Tuning a helical minibinder against a bacterial group-specific protein

Target, a bacterial group-specific protein (possibly one domain of it): MDIYHIKTIKEWNMIETLKKQIEDSYYWDARVKALDCNYFGDEVKLVYEDNDEEIIYQFEGCYKIKIEHSIECPKDTPSKELRVTQIPYFMQDVEVNEVILGDKRYLEFKINMYPIELYIVCSKFTIC

Starting minibinder, 67 residues: HNKFPAIIINIWYAMSLLRQAAKTAGGERKKKIEKAIELLDEARDILWELNKETRKEDKAEWKKENQ

The two are predicted to dock like this:
């Protein structure tokens, strides 16, 4: 087994470990509590509720962030004025893939919490 | 399958449409629309709790299947 083949196997196992960590967080249908973009988009924090606990998806070293918020009718109540029970965003799907550009590895996330869809490319991801 | 997230979002859209209708309504028509919005908002609080309960049950079932 050559060095190139060994490196490829190591990279495959890391992305599968990440996928399992995300699956084990059991995000499906969880109420989203916050989506924060800090440091001019270098960091993103996504918070959802699991029972009475908060689970935090932390994205660091972000150099691409796309937030698509599409609603069918105009909002009359700003999101900042909503009570927690009025927040209508739920975690529906999380996909992660590895993107290699040059000799650097990046993580590509596609997150559905309709009517918000997130696309994030970052260097580091953790679940707290 | 858990239907409550979809129901909650649809109530949000219905309330938005009702708020638009209330802007051009007056008198008793406006009061009826505002009451409907209030009732839908109360229903959302109940559905939110139902979603938490359903999710807890679904998570427990998922863990049994993925041990």
């Amino acid at each position: 087994m050559d060095i190139y083949h060994i490196k490829t196997i190591k990279e495959w196992n890391m992305i599968e470990t990440l996928k399992k960590q995300i699956e084990d967080s059991y995000y499906w249908d969880a109420r989203v509590k916050a989506l924060d973009c800090n440091y001019f988009g270098d960091e993103v924090k996504l918070v959802y509720e699991d029972n009475d606990e908060e689970i935090i998806y932390q994205f660091e070293g972000c150099y691409k962030i796309k937030i698509e918020h599409s609603i069918e009718c105009p909002k009359d109540t700003p999101s900042k004025e909503l009570r927690v029970t009025q927040i209508p965003y739920f975690m529906q799907d999380v996909e992660v893939n590895e993107v290699i550009l040059g000799d650097k590895r990046y993580l590509e996330f596609k997150i559905n919490m309709y009517p918000i869809e997130l696309y994030i490319v970052c260097s580091k991801f953790t679940i707290c | 399958h858990n239907k409550f997230p979809a129901i909650i979002i649809n109530i949000w859209y219905a309330m938005s449409l009702l708020r638009q209708a209330a802007k051009t309504a007056g008198g008793e028509r406006k009061k009826k629309i505002e009451k409907a919005i209030e009732l839908l908002d109360e229903a959302r609080d109940i559905l939110w709790e139902l979603n938490k309960e359903t999710r807890k049950e679904d998570k427990a079932e998922w863990k049994k299947e993925n041990q």

The target site consists largely of loops. It offers an acidic region around D29 and D50, a nonpolar patch at P88 and F90, and a positive charge at R83. The binder meets it with two helices. Structures and outcomes here are all computed, so every shift in binding is a prediction rather than a measurement. From here on, residues belong to the binder unless marked as the target's.

1. Problem: What follows from D to Q at position 41 and R to F at position 55? Solution: The design is predicted to bind worse than the start. These second-helix residues originally form salt bridges, D41 with target R83 and R55 with target D50. Neutral replacements cannot do that, a plausible cost, though the model cannot place this variant reliably.

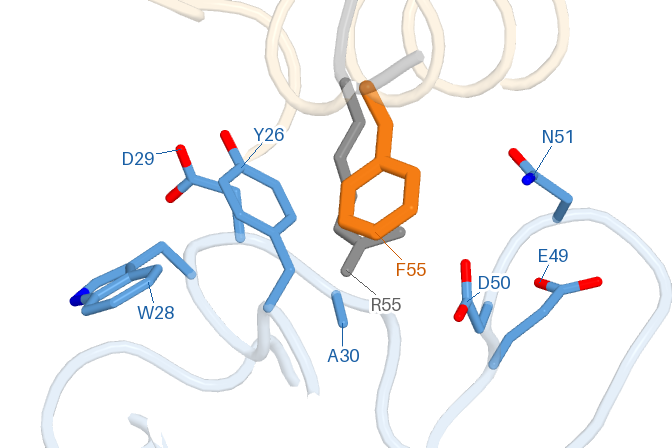
R to F at position 55 near target Y26, D29 and D50, with the old side chain gray, the new one orange and target residues blue. The close-ups each come from a single predicted structure, whose polar contacts are dashed; only those that persist from model to model count as bonds in the text.

2. Problem: What about Q to T at position 20, D to N at 45, W to Q at 48 and K to L at 59? Solution: This is a predicted loss. It removes the charges pairing D45 with target R83 and K59 with target D50, plus the ring lying against target R31 and T85. The new arrangement is too uncertain to read.

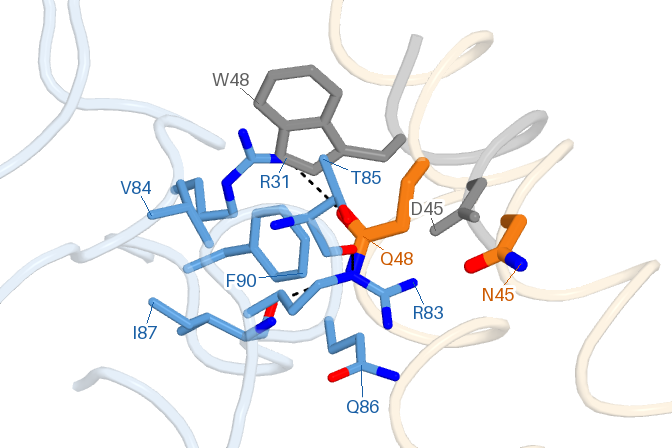
W to Q at position 48 and D to N at 45, near target R31, R83 and T85.

3. Problem: How do Y to N at position 13 and D to K at 41 fare? Solution: Binding is less likely, by the model, which finds no dependable placement. Y13 originally touches target I71 and E72, while lysine at 41 may repel target R83, the aspartate's partner.

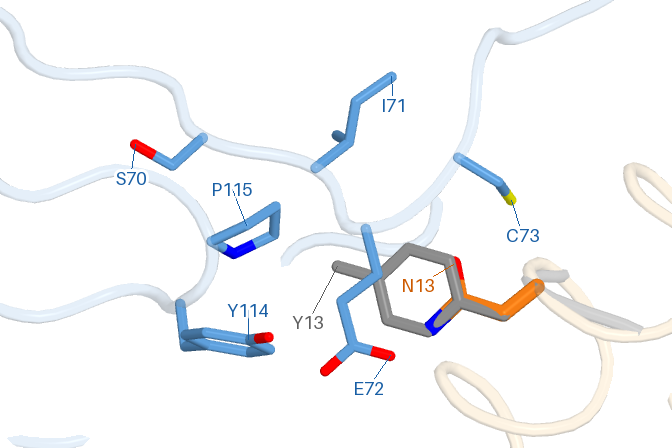
Y to N at position 13, near target I71 and E72.

4. Problem: What comes of R to M at position 44 and W to M at 48? Solution: A large predicted gain makes this the running best. M44 gives up a hydrogen bond to the backbone of target Q86 but still touches that residue. M48 keeps target R31 and trades target T85 for Q86 and F90. Flexible, nonpolar methionine may fit here better than a rigid ring, though either change could be responsible.

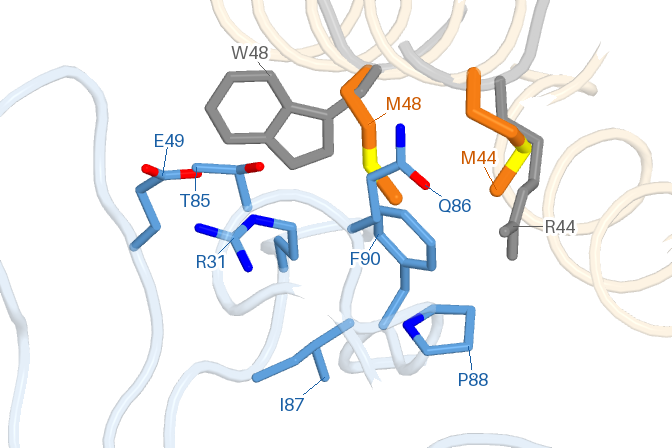
R to M at position 44 and W to M at 48, near target R31, Q86 and F90.

5. Problem: With the methionines carried forward, what do W to P at position 12 and M to E at 44 do? Solution: They are predicted to be damaging. W12 rests against target L82 and P88, whereas proline only grazes the latter and may distort the first helix. E44 still meets target Q86.

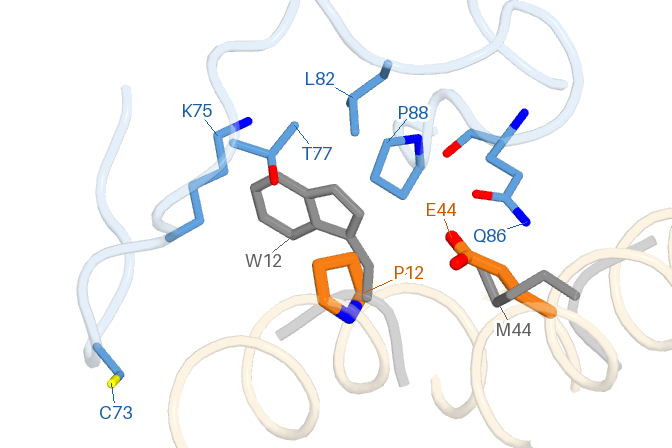
W to P at position 12 and M to E at 44, near target L82, Q86 and P88.

6. Problem: How about I to F at position 9 and W to Y at 12? Solution: The pair is predicted to be tolerated, leaving the running best unchanged. Y12 keeps target L82 and P88, suggesting another aromatic ring can serve. F9 adds target I71, Y89 and Y114, while M44 loses target Q86. Wider contact brings no clear predicted benefit.

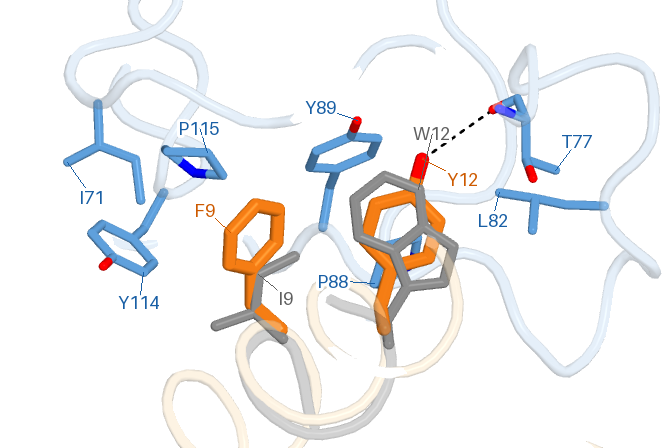
I to F at position 9 and W to Y at 12, near target L82, P88 and Y114.

7. Problem: What happens with I to M at position 8 and W to L at 12? Solution: The design is predicted to bind far worse. M8 keeps target F90 but loses target P88, and L12 trades target L82 for Q86. Both remain nonpolar, so shape and reach probably matter.

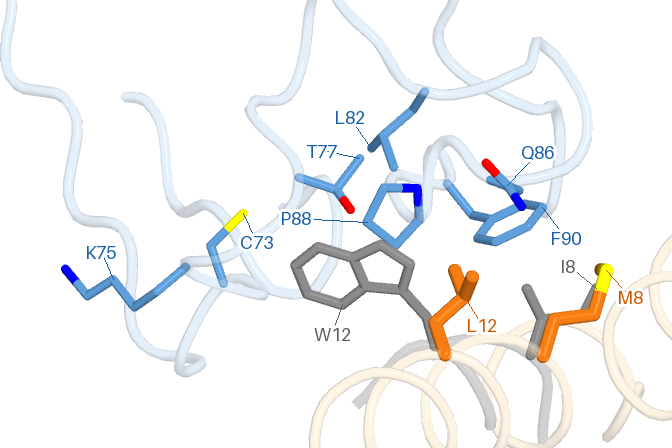
I to M at position 8 and W to L at 12, near target L82, P88 and F90.

8. Problem: Near the N-terminus, what do N to K at position 2 and P to Y at 5 bring? Solution: They bring a predicted loss. N2 hydrogen-bonds to target D29 and P5 sits against it. Both replacements let go of it, despite lysine's complementary charge, although Y5 touches target F90 and Q92.

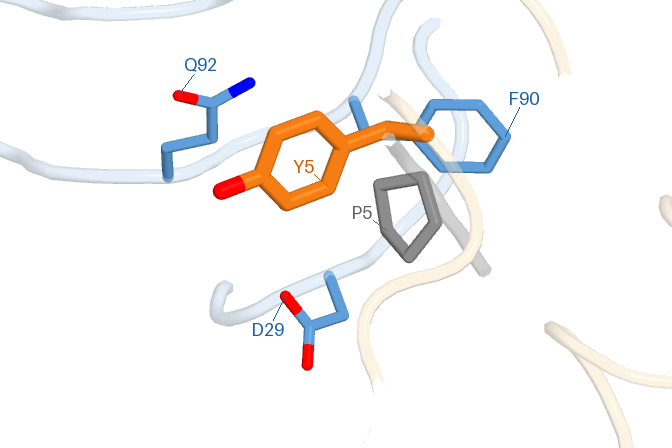
P to Y at position 5, near target D29, F90 and Q92.

9. Problem: What follows from P to V at position 5, D to Q at 41, M to L at 48 and R to Q at 55? Solution: The variant is less likely to bind, by the model. The binder shifts, the salt bridges from positions 41, 45 and 55 disappear, and L48 retains only target R31. V5 preserves proline's contacts, hinting that the cost lies in the second helix.

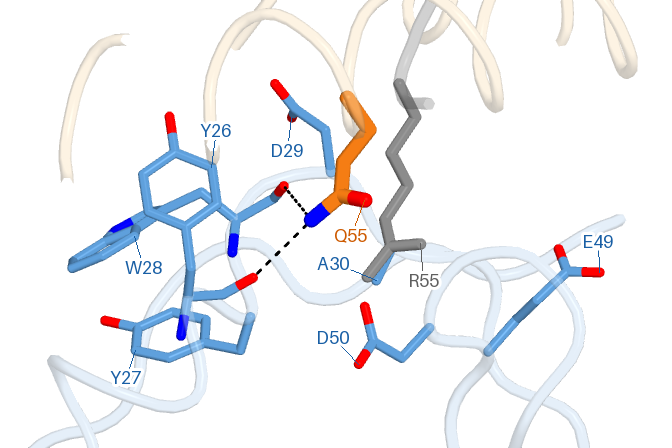
R to Q at position 55, near target Y26, W28 and D50.

10. Problem: How do S to R at position 16, Q to N at 20, N to M at 51 and K to S at 56 fare? Solution: Together they are predicted to be damaging. R16 gains target I71 and C73 and bonds to the backbone of target T77. However, methionine cannot keep N51's hydrogen bond to the backbone of target D29, and N2 and K52 also lose polar links, which may outweigh those additions.

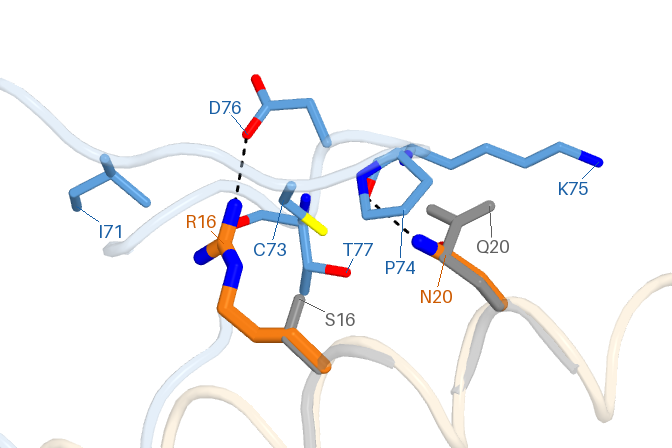
S to R at position 16 and Q to N at 20, near target I71, D76 and T77.

11. Problem: What about P to L at position 5, I to Y at 8, S to N at 16 and D to Y at 41? Solution: The predicted loss is large. No trustworthy complex emerges, so crowding around target F90 and the missing salt bridge to target R83 are only possible explanations.

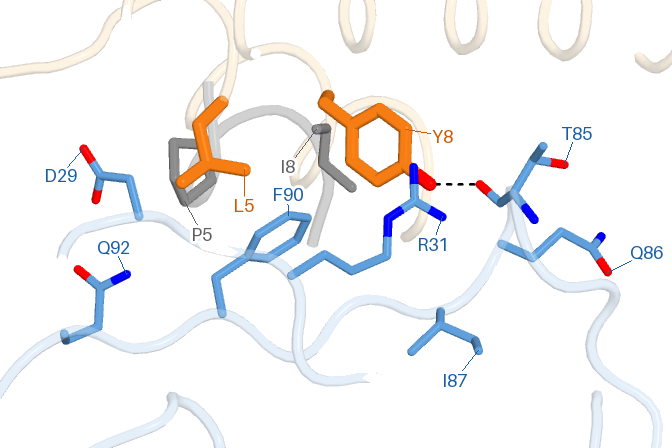
P to L at position 5 and I to Y at 8, near target D29 and F90.

12. Problem: What comes of P to Q at position 5, D to H at 41, K to E at 56 and K to N at 59? Solution: Predicted binding is far worse. Q5 adds hydrogen bonds to target D29 and Q92, but H41 and N59 give up salt bridges to target R83 and D50, respectively. E56 also brings negative charge toward an acidic region, possibly adding repulsion.

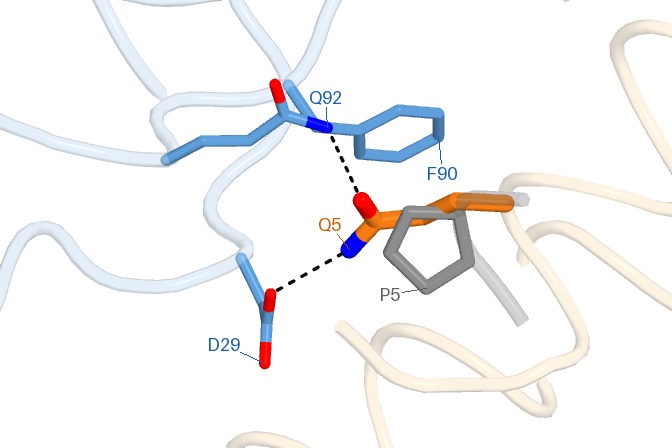
P to Q at position 5, near target D29, F90 and Q92.

13. Problem: What do R to E at position 55 and K to R at 59 do? Solution: They are predicted to be very damaging. R59 preserves lysine's contacts, while E55 loses the salt bridge to target D50 and hydrogen bonds to the backbone of target Y26 and W28. The charge reversal is the likelier cause.

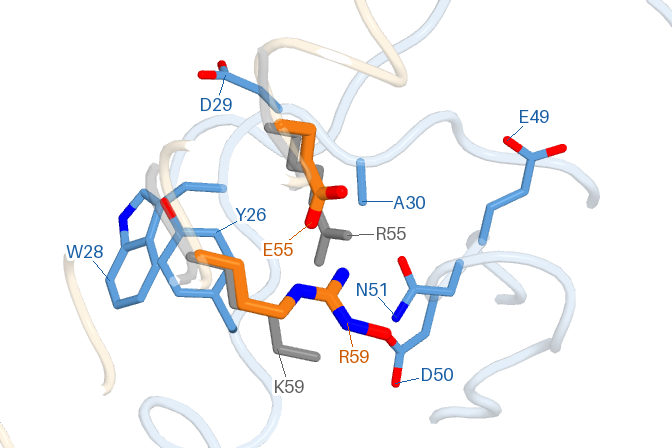
R to E at position 55 and K to R at 59, near target Y26, D29 and D50.

14. Problem: How about A to K at position 6, I to V at 9, Y to I at 13 and Q to S at 20? Solution: This design is predicted to bind better and becomes the running best. K6 and V9 reach target Y114, I13 trades target P74 for I71, and S20 only brushes target D76. The unchanged W12 gains target P74 and T77, hydrogen-bonding to the latter's backbone, perhaps because smaller neighbours let it settle into that loop.

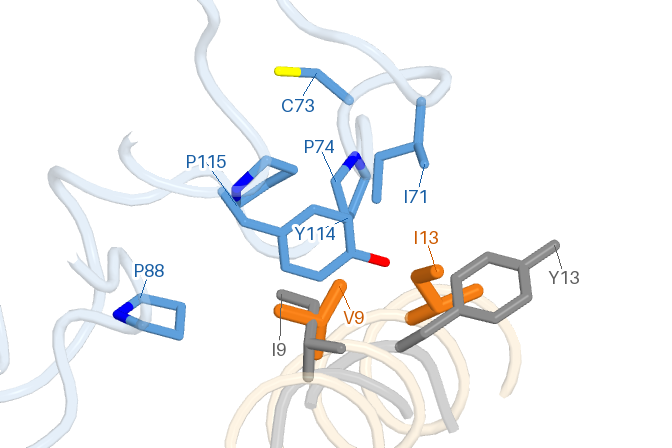
I to V at position 9 and Y to I at 13, near target I71, P74 and Y114.

15. Problem: What happens with I to A at position 8 and D to N at 45? Solution: Binding is far less likely, by the model. The short A8 touches target P88 instead of F90, and N45 reduces the salt bridge with target R83 to a hydrogen bond. Either could account for the drop.

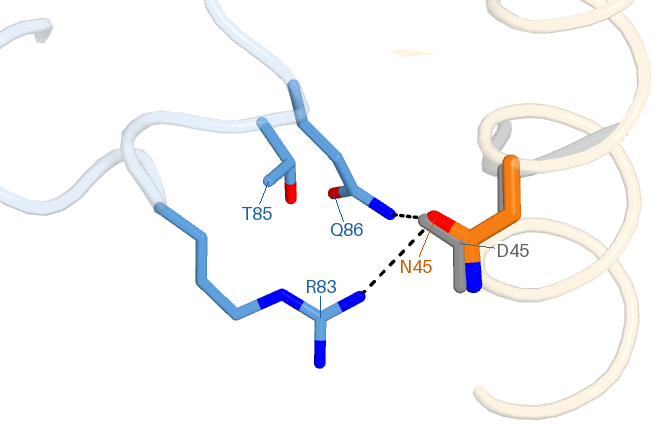
D to N at position 45, near target R83, T85 and Q86.

16. Problem: What follows from E to L at position 34 and L to A at 47? Solution: The pair is predicted to be advantageous and is kept. Neither second-helix position steadily touches the target, before or after. I8 regains target P88, but the contacts do not really explain the result.

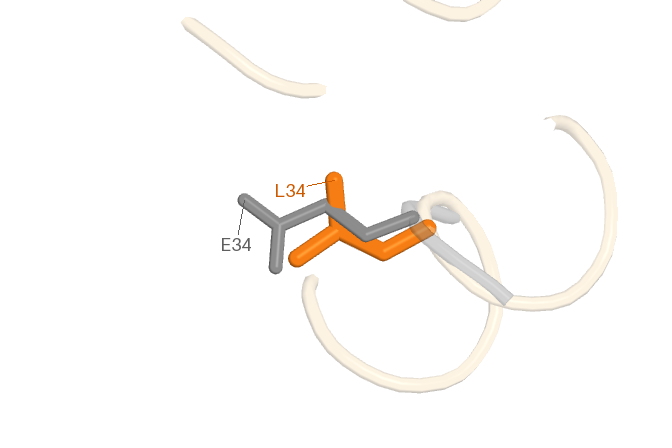
E to L at position 34, with no target residue close enough to draw.

The best design overall combines steps 4, 14 and 16 and is predicted to bind far better than the start.

Its sequence: HNKFPKIIVNIWIAMSLLRSAAKTAGGERKKKILKAIELLDEAMDIAMELNKETRKEDKAEWKKENQ

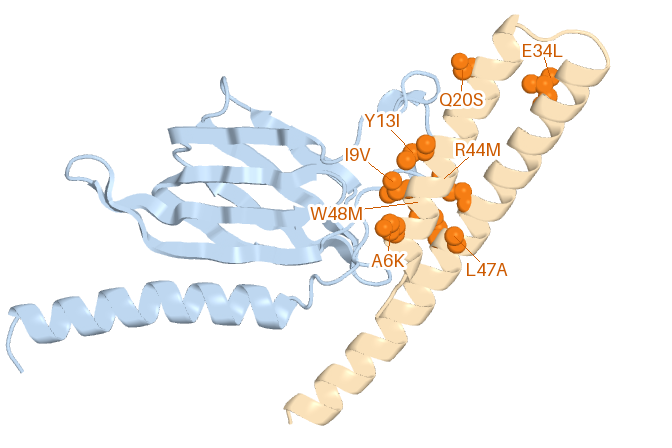
The final complex, with the target pale blue, the binder pale orange and side chains that differ from the start as orange spheres.

What does this target want? Every step combines changes, so lessons about single positions are inferences. Around target P88 and F90, the predictions favor well-fitted nonpolar side chains: proline at 5, isoleucine at 8, an aromatic ring at 12, and methionine at 48 alongside M44. The compact V9 and I13 suit the neighbouring loops.

They also favor matched charges, with D41 and D45 facing target R83 and R55 and K59 facing target D50, while N2 and N51 hydrogen-bond to target D29. They argue against neutralizing or reversing those charges, replacing I8, putting proline or leucine at 12, or giving up established polar links for extra contacts elsewhere.